# Fitting a nanobody to an acidic patch on Atl1

How does a protein grip a surface that mixes charge with small nonpolar patches? This site on the alkylated DNA nucleotide flippase Atl1, from Frigoribacterium sp. CG_9.8, sets glutamates among arginines, prolines, alanines and tryptophans. A binder must cover the nonpolar parts while compensating polar groups for the water they lose.

Target sequence: MLAVVEAIPPGRVVTYGDVAAAVGSHAARAVGQTLAHYGSELPWWRVIRASGHPAVDHESQALEQFRAESTPLIRSASGVFRVDLPAARWFP

Starting nanobody (VHH): QVQLQESGGGLVQPGGSLRLSCAASGSISSAYETGWYRQPPGKQREWVATINRRGTIYYADSVKGRFAISRDNAKNTVYLQMNDLKPEDTAVYYCNALYRSRNSWGQGTQVTVSS

Predicted structure:
Amino acid sequence: MLAVVEAIPPGRVVTYGDVAAAVGSHAARAVGQTLAHYGSELPWWRVIRASGHPAVDHESQALEQFRAESTPLIRSASGVFRVDLPAARWFP
Amino acid sequence: QVQLQESGGGLVQPGGSLRLSCAASGSISSAYETGWYRQPPGKQREWVATINRRGTIYYADSVKGRFAISRDNAKNTVYLQMNDLKPEDTAVYYCNALYRSRNSWGQGTQVTVSS
């Protein structure tokens, strides 16, 4: 699991489900728990929810990284950002 | 916080080569990633190449086979060898180091590819 996350290039993202599938697991929730434990050592913002949202409670930190990496984003009418998943999705 | 300083930019003809260097004030072996981005005139900054903590290297499709990133941990320096340069490679090139979700950036070095 850690190796899969480390391999995600800058400006690209995967979903929690994508990571789970890459390691032969069907439990995207378990991926989220593992990232919560090791996240400070990984590019955790590159793993997002299928909706395009980054990890809960880390939205501003993730946005800073997305802007630094030129990750494709969608701005809603309310000004809230989400990752443009079709444009940014990377397949391990 | 690590300070980064790029060098080696310049004017070169199409088909030519340049080698960029990025000197860091601290250890780059502890960075999760080190790499290069570029900002072409009138465009947003785009990723070029990365070498991660494990030594794995990734390139943008537009530079694969022409550019080579390398790292000398003893010298705290990251290099970008640019071969077969094309006019579309014209940009300000920035060195980047990523430490625990913090990005450090150099000030950039201009590369101009023109006949």
């Amino acid at each position: 699991m850690l190796a899969v996350v480390e391999a995600i290039p800058p400006g690209r993202v995967v979903t929690y489900g994508d990571v789970a599938a890459a390691v032969g697991s069907h439990a995207a929730r378990a991926v989220g728990q593992t990232l919560a434990h090791y996240g400070s050592e990984l590019p955790w913002w590159r793993v997002i929810r299928a909706s395009g949202h980054p990890a809960v409670d880390h939205e501003s930190q993730a946005l800073e990284q997305f802007r630094a990496e030129s990750t494709p984003l969608i701005r809603s009418a309310s000004g809230v950002f989400r990752v443009d998943l079709p444009a940014a999705r990377w397949f391990p | 916080q690590v300070q980064l300083q790029e060098s080696g930019g310049g004017l070169v003809q199409p088909g030519g080569s340049l080698r960029l260097s990025c000197a860091a004030s601290g250890s780059i072996s502890s960075a999760y990633e080190t790499g290069w981005y570029r900002q072409p005139p009138g465009k947003q900054r785009e990723w070029v190449a990365t070498i991660n903590r494990r030594g794995t290297i990734y390139y943008a499709d537009s530079v694969k086979g022409r550019f080579a990133i390398s790292r000398d941990n003893a010298k705290n320096t990251v290099y970008l060898q640019m071969n077969d340069l094309k006019p579309e490679d014209t940009a300000v090139y920035y060195c980047n180091a990523l430490y625990r979700s913090r990005n450090s950036w150099g000030q950039g070095t201009q590369v101009t590819v023109s006949s």

Numbering is sequential along each chain and follows no antibody scheme. All structures and outcomes here are computed predictions, and none comes from a laboratory measurement. Each mutant carries substitutions in the binder and is compared with the incumbent, the best design so far.

## p.Glu33Gln/p.Leu98Asn/p.Arg102Gly/p.Asn103Ser

Binder Glu33 forms a salt bridge with target Arg46, and Leu98 rests on target Trp45. Arg102 grazes target Gln65, to which Asn103 hydrogen-bonds. Does replacing all four improve complementarity?

Prediction: No, modelled binding worsens, and the starting design stays. The mutant finds no reliable pose. Losing charge pairing and packing together may explain this, but the substitutions cannot be separated.

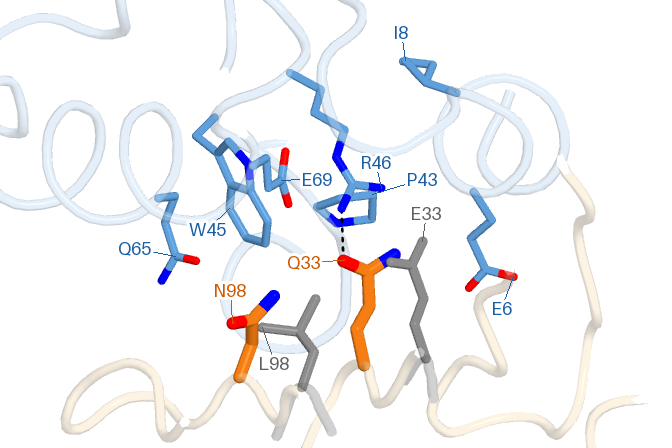
Close-up of p.Glu33Gln/p.Leu98Asn, with old side chains gray, new ones orange, and target residues including Trp45 and Arg46 blue. Only one of the repeated predictions is pictured each time, with dashes for its possible hydrogen bonds; the discussion ignores those that don't recur across predictions.

## p.Tyr58Leu

Tyr58, in the binder's CDR2 loop, lies against target Ala7 and hydrogen-bonds to its backbone. Imagine leucine here: how would affinity compare?

Prediction: Computed affinity is higher, and this mutant becomes the incumbent. Leu58 keeps the packing without the hydrogen bond, while binder Ser101 loses its bond to target Trp44. A smaller aliphatic side chain may fit the alanine better.

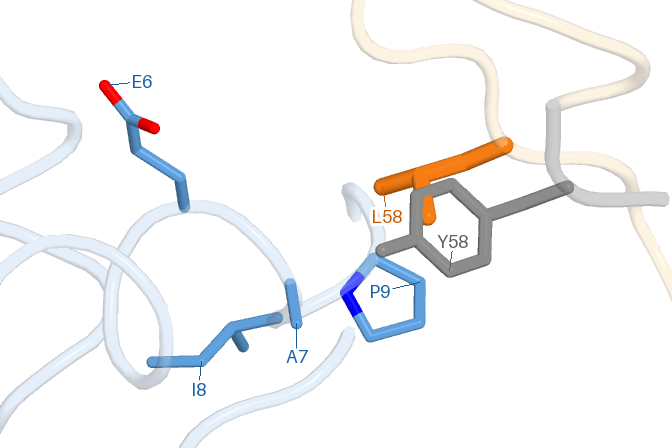
The p.Tyr58Leu substitution beside target Ala7 and Pro9.

## p.Arg53Leu

CDR2 Arg53, originally paired with target Glu6, now leans on target Glu41. How would you characterise binding with leucine instead?

Prediction: Modelled binding is essentially unchanged, and the incumbent stays. Leu53 makes no lasting contact, suggesting that the arginine's packing contributes little.

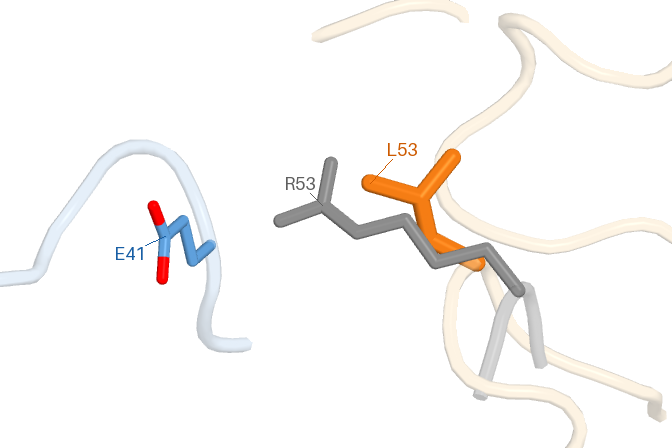
The p.Arg53Leu substitution with target Glu41.

## p.Leu58Gly

Binder Leu58 sits against target Ala7. Does glycine improve the fit?

Prediction: No, predicted binding worsens, so leucine is kept. Gly58 has no stable contact with the target, and removing the side chain probably leaves the alanine uncovered.

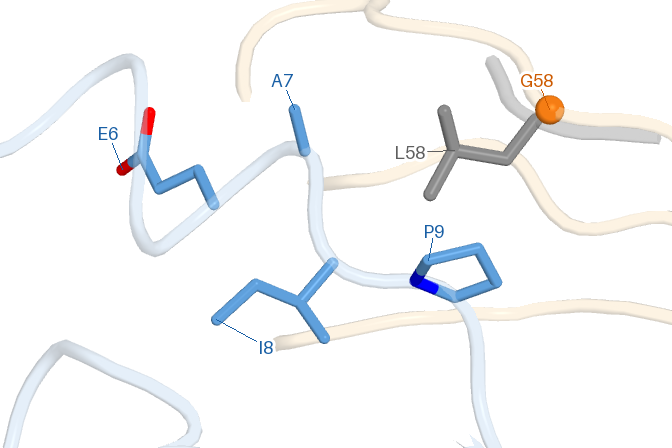
The p.Leu58Gly substitution beside target Ala7 and Pro9.

## p.Ile57Leu

Neighbouring Ile57 in CDR2 makes no persistent target contact. What affinity would you expect with its isomer, leucine?

Prediction: Computed affinity is comparable, and Ile57 stays. Leu57 also fails to engage the target, which likely explains the indifference.

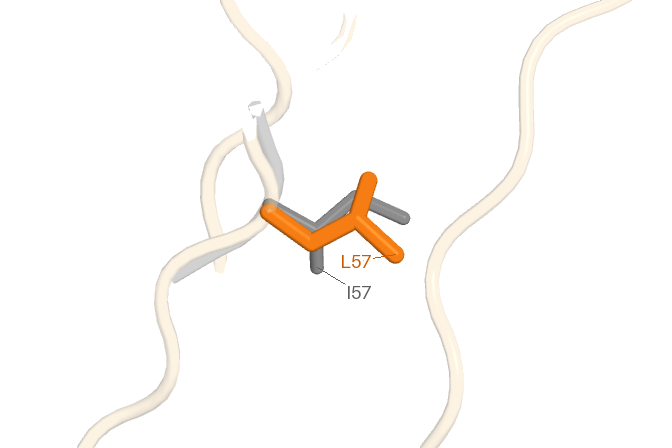
The p.Ile57Leu substitution, with no target residue near enough to draw.

## p.Glu33Gln/p.Leu58Tyr/p.Leu98Asn/p.Asn103Ser

Binder Glu33 pairs with target Arg46, close to the like charge of target Glu69. Leu58 and Leu98 cover target Ala7 and Trp45, and Asn103 hydrogen-bonds to target Gln65. How does binding fare when all four change?

Prediction: Modelled binding is severely impaired, and the incumbent stays. No dependable pose emerges. Restoring tyrosine undoes an earlier gain, and removing a charge and a nonpolar contact plausibly adds to the cost.

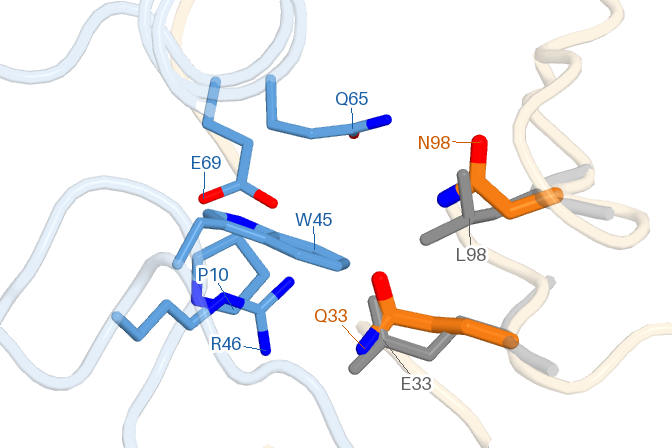
The p.Glu33Gln/p.Leu98Asn substitutions laid onto the earlier design's pose, near target Trp45, Arg46 and Glu69.

## p.Arg53Asn

Binder Arg53 rests against target Glu41. Does a short, neutral asparagine improve complementarity?

Prediction: No, computed binding is about the same, and arginine remains. Like leucine before it, Asn53 holds no steady contact, so positive charge here appears dispensable.

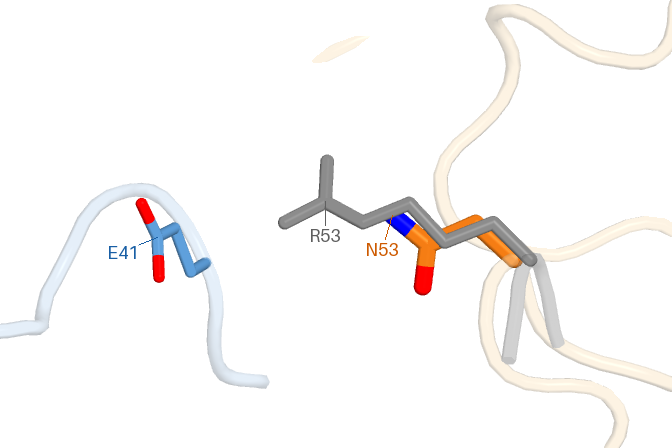
The p.Arg53Asn substitution with target Glu41.

## p.Leu58Val

Binder Leu58 covers target Ala7. Imagine the shorter, beta-branched valine in its place: how would affinity compare?

Prediction: Expected affinity is lower, and leucine stays. Val58 meets target Pro9 instead. Binder Thr50 gains packing against target Pro10, Arg53 hydrogen-bonds to the backbone of target Glu41, and Glu33 is no longer close to target Glu69. These apparent gains fall short, suggesting that reaching target Ala7 matters more.

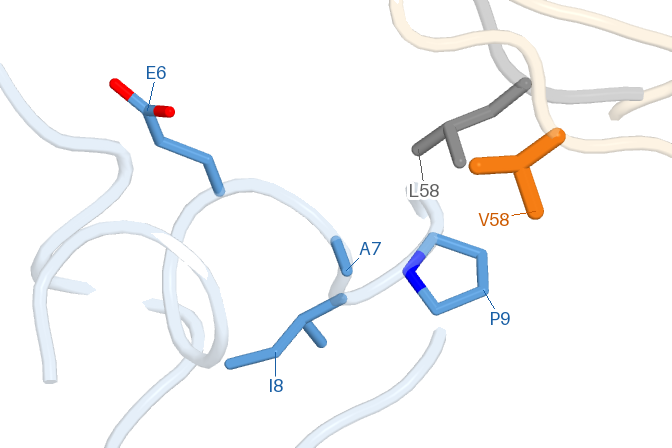
The p.Leu58Val substitution beside target Ala7 and Pro9.

## p.Tyr32Ile/p.Asn52His/p.Arg53Asp/p.Arg100Leu

CDR1 Tyr32 lies across target Glu41, Leu42 and Pro43, and binder Arg53 also meets that glutamate. Binder Asn52 and Arg100 only brush target Glu6 and Gln65, respectively. How would you characterise the result of these substitutions?

Prediction: Computed binding is greatly impaired, and none is kept. The mutant cannot be placed with confidence. Asp53 may be repelled by target Glu41, though any of the other changes could contribute.

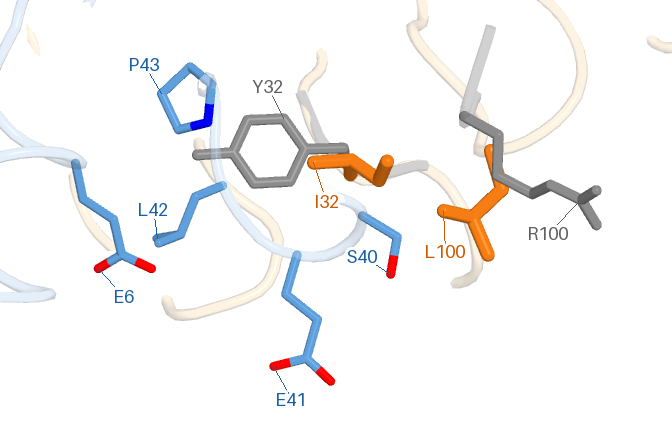
The p.Tyr32Ile/p.Arg100Leu substitutions laid onto the earlier design's pose, near target Glu41, Leu42 and Pro43.

## p.Tyr32Ser/p.Thr50Arg/p.Arg53Leu/p.Tyr99Ile

Binder Tyr32 spans target Glu41 to Pro43, Thr50 grazes target Pro10, and Arg53 touches target Glu41. CDR3 Tyr99 has no consistent contact. Do these substitutions improve complementarity?

Prediction: Yes, modelled binding improves, and all four enter the incumbent. Ser32 and Leu53 both lie against target Glu41, while Ile99 remains unengaged. Arg50 rests on target Pro10 and hydrogen-bonds to the backbone of target Glu6, despite approaching the positive target Arg46. Its longer reach may help, but the gain belongs to the set.

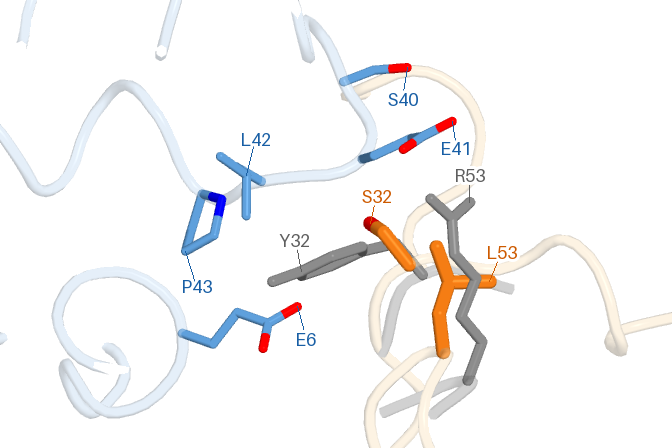
The p.Tyr32Ser/p.Arg53Leu substitutions near target Glu41, Leu42 and Pro43.

## p.Leu53Tyr/p.Arg54Tyr/p.Arg100Thr/p.Ser101Asn

Binder Leu53 touches target Glu41, Arg54 forms a salt bridge with target Glu6, and Arg100 skims target Ser40. Ser101 again hydrogen-bonds to target Trp44, and its backbone bonds to target Gln65. How would affinity compare with all four replaced?

Prediction: Computed affinity is far lower, and the incumbent stays. There is no trustworthy pose. Losing the salt bridge and crowding the serine's site are plausible causes, neither tested alone.

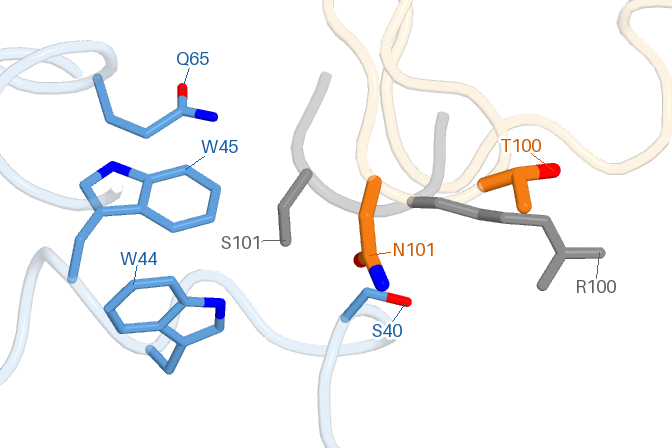
The p.Arg100Thr/p.Ser101Asn substitutions laid onto the earlier design's pose, near target Ser40, Trp44 and Gln65.

## p.Glu33Gln/p.Asn52Tyr/p.Leu98Ile/p.Arg102Tyr

Binder Glu33 pairs with target Arg46, and Leu98 leans on target Trp45. Asn52 and Arg102 lightly touch target Glu6 and Gln65, respectively. What happens to binding in this mutant?

Prediction: Modelled binding is sharply impaired, and nothing carries forward. No convincing pose appears. Other unsuccessful combinations share p.Glu33Gln, making it a suspect, although two bulky tyrosines could also interfere.

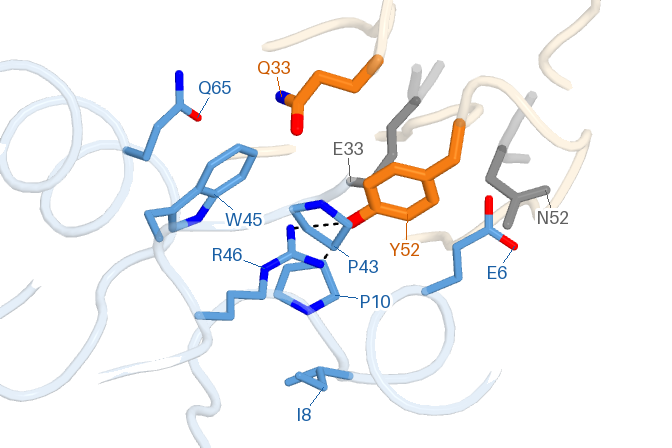
The p.Glu33Gln/p.Asn52Tyr substitutions near target Glu6, Trp45 and Arg46.

## p.Glu33Gln

CDR1 Glu33 bridges to target Arg46 while lying near target Glu69. Does glutamine, similar in shape but uncharged, improve complementarity on its own?

Prediction: No, predicted binding worsens greatly, so glutamate stays. This substitution alone leaves no reliable pose. The salt bridge apparently outweighs any repulsion from target Glu69, and its loss could account for the earlier setbacks involving Gln33.

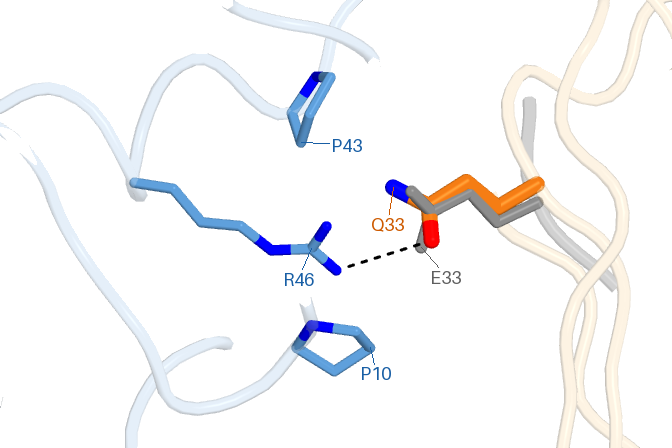
The p.Glu33Gln substitution with target Pro10, Pro43 and Arg46.

## p.Leu98Val

CDR3 Leu98 presses against target Trp45. Imagine trimming it to valine: how would affinity compare?

Prediction: Expected affinity is higher, and Val98 joins the incumbent. It only grazes target Trp45 and Gln65, but binder Tyr37 now packs against target Glu69, Ser101 settles against target Trp44, and Arg102 forms a salt bridge with target Glu64. A smaller side chain may let the surrounding surface seat more closely.

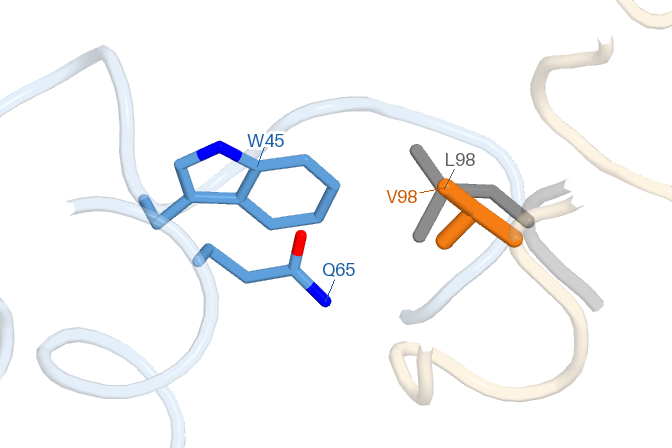
The p.Leu98Val substitution beside target Trp45 and Gln65.

## p.Arg50Gly

CDR2 Arg50 hydrogen-bonds to the backbone of target Glu6 and sits near target Arg46. How would you characterise binding with glycine here?

Prediction: Computed binding is impaired, and arginine is retained. Gly50 makes no lasting contact, and binder Ser101 loses its packing against target Trp44. Arginine seems worth the nearby like charge, although glycine's flexibility might also hurt.

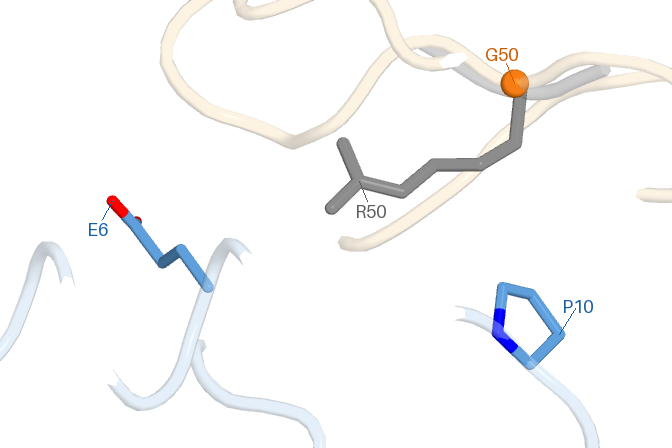
The p.Arg50Gly substitution with target Glu6 and Pro10.

## p.Leu58Gly

Binder Leu58 still rests on target Ala7, but the incumbent has changed elsewhere. Does glycine improve the fit in this setting?

Prediction: No, modelled binding becomes far worse, and leucine stays. Gly58 again loses touch with the target, the likely source of the penalty. The contacts do not explain why it is larger this time.

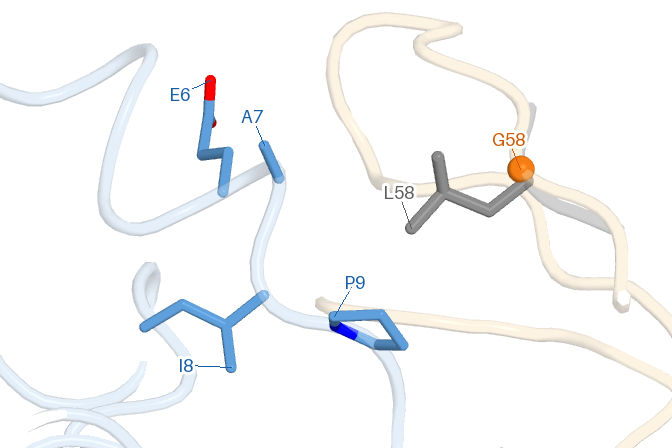
The p.Leu58Gly substitution near target Glu6, Ala7, Ile8 and Pro9.

## What this target wants from a binder

The best design carries p.Tyr32Ser/p.Thr50Arg/p.Arg53Leu/p.Tyr58Leu/p.Leu98Val/p.Tyr99Ile. It is predicted to bind far better than the starting nanobody, with a confidently modelled interface.

Final sequence: QVQLQESGGGLVQPGGSLRLSCAASGSISSASETGWYRQPPGKQREWVARINLRGTILYADSVKGRFAISRDNAKNTVYLQMNDLKPEDTAVYYCNAVIRSRNSWGQGTQVTVSS

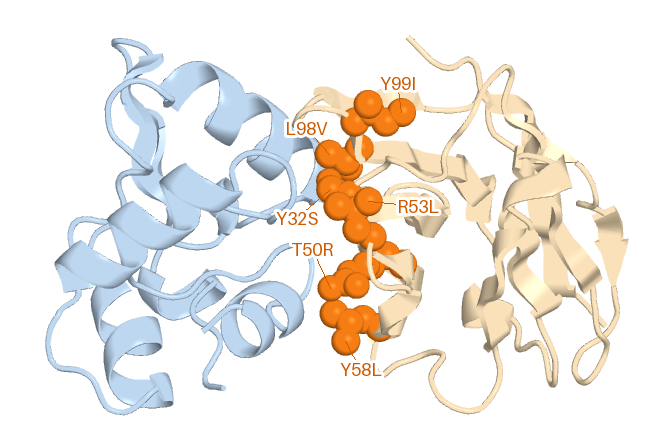
The whole final complex, with the target pale blue, the binder pale orange, and side chains that differ from the start as orange spheres.

The predictions favor a negative charge at binder position 33, facing target Arg46. At position 58 they favor leucine, which reaches target Ala7 and outperforms tyrosine, valine and glycine. At 98 they prefer valine to leucine, and at 50 they prefer arginine, bonded to the target backbone, to glycine. Position 53 accepts leucine or asparagine, and 57 tolerates a conservative swap.

The favored interface also pairs binder Arg54 and Arg102 with target Glu6 and Glu64, while binder Ser101 and Asn103 supply hydrogen bonds around target Trp44 and Gln65. From the nanobody framework, Trp47 covers target Pro9 and Pro10, Trp105 covers target Ala68, and Arg45 hydrogen-bonds to target Ala68 and Ser70. None of these binder positions is tested alone, so their individual importance is less certain.

The predictions argue against neutralising binder Glu33, shortening Leu58 or stripping the side chain from Arg50. Even on this acidic surface, they favor a binder that keeps an acid of its own, supported by nonpolar side chains of the appropriate length.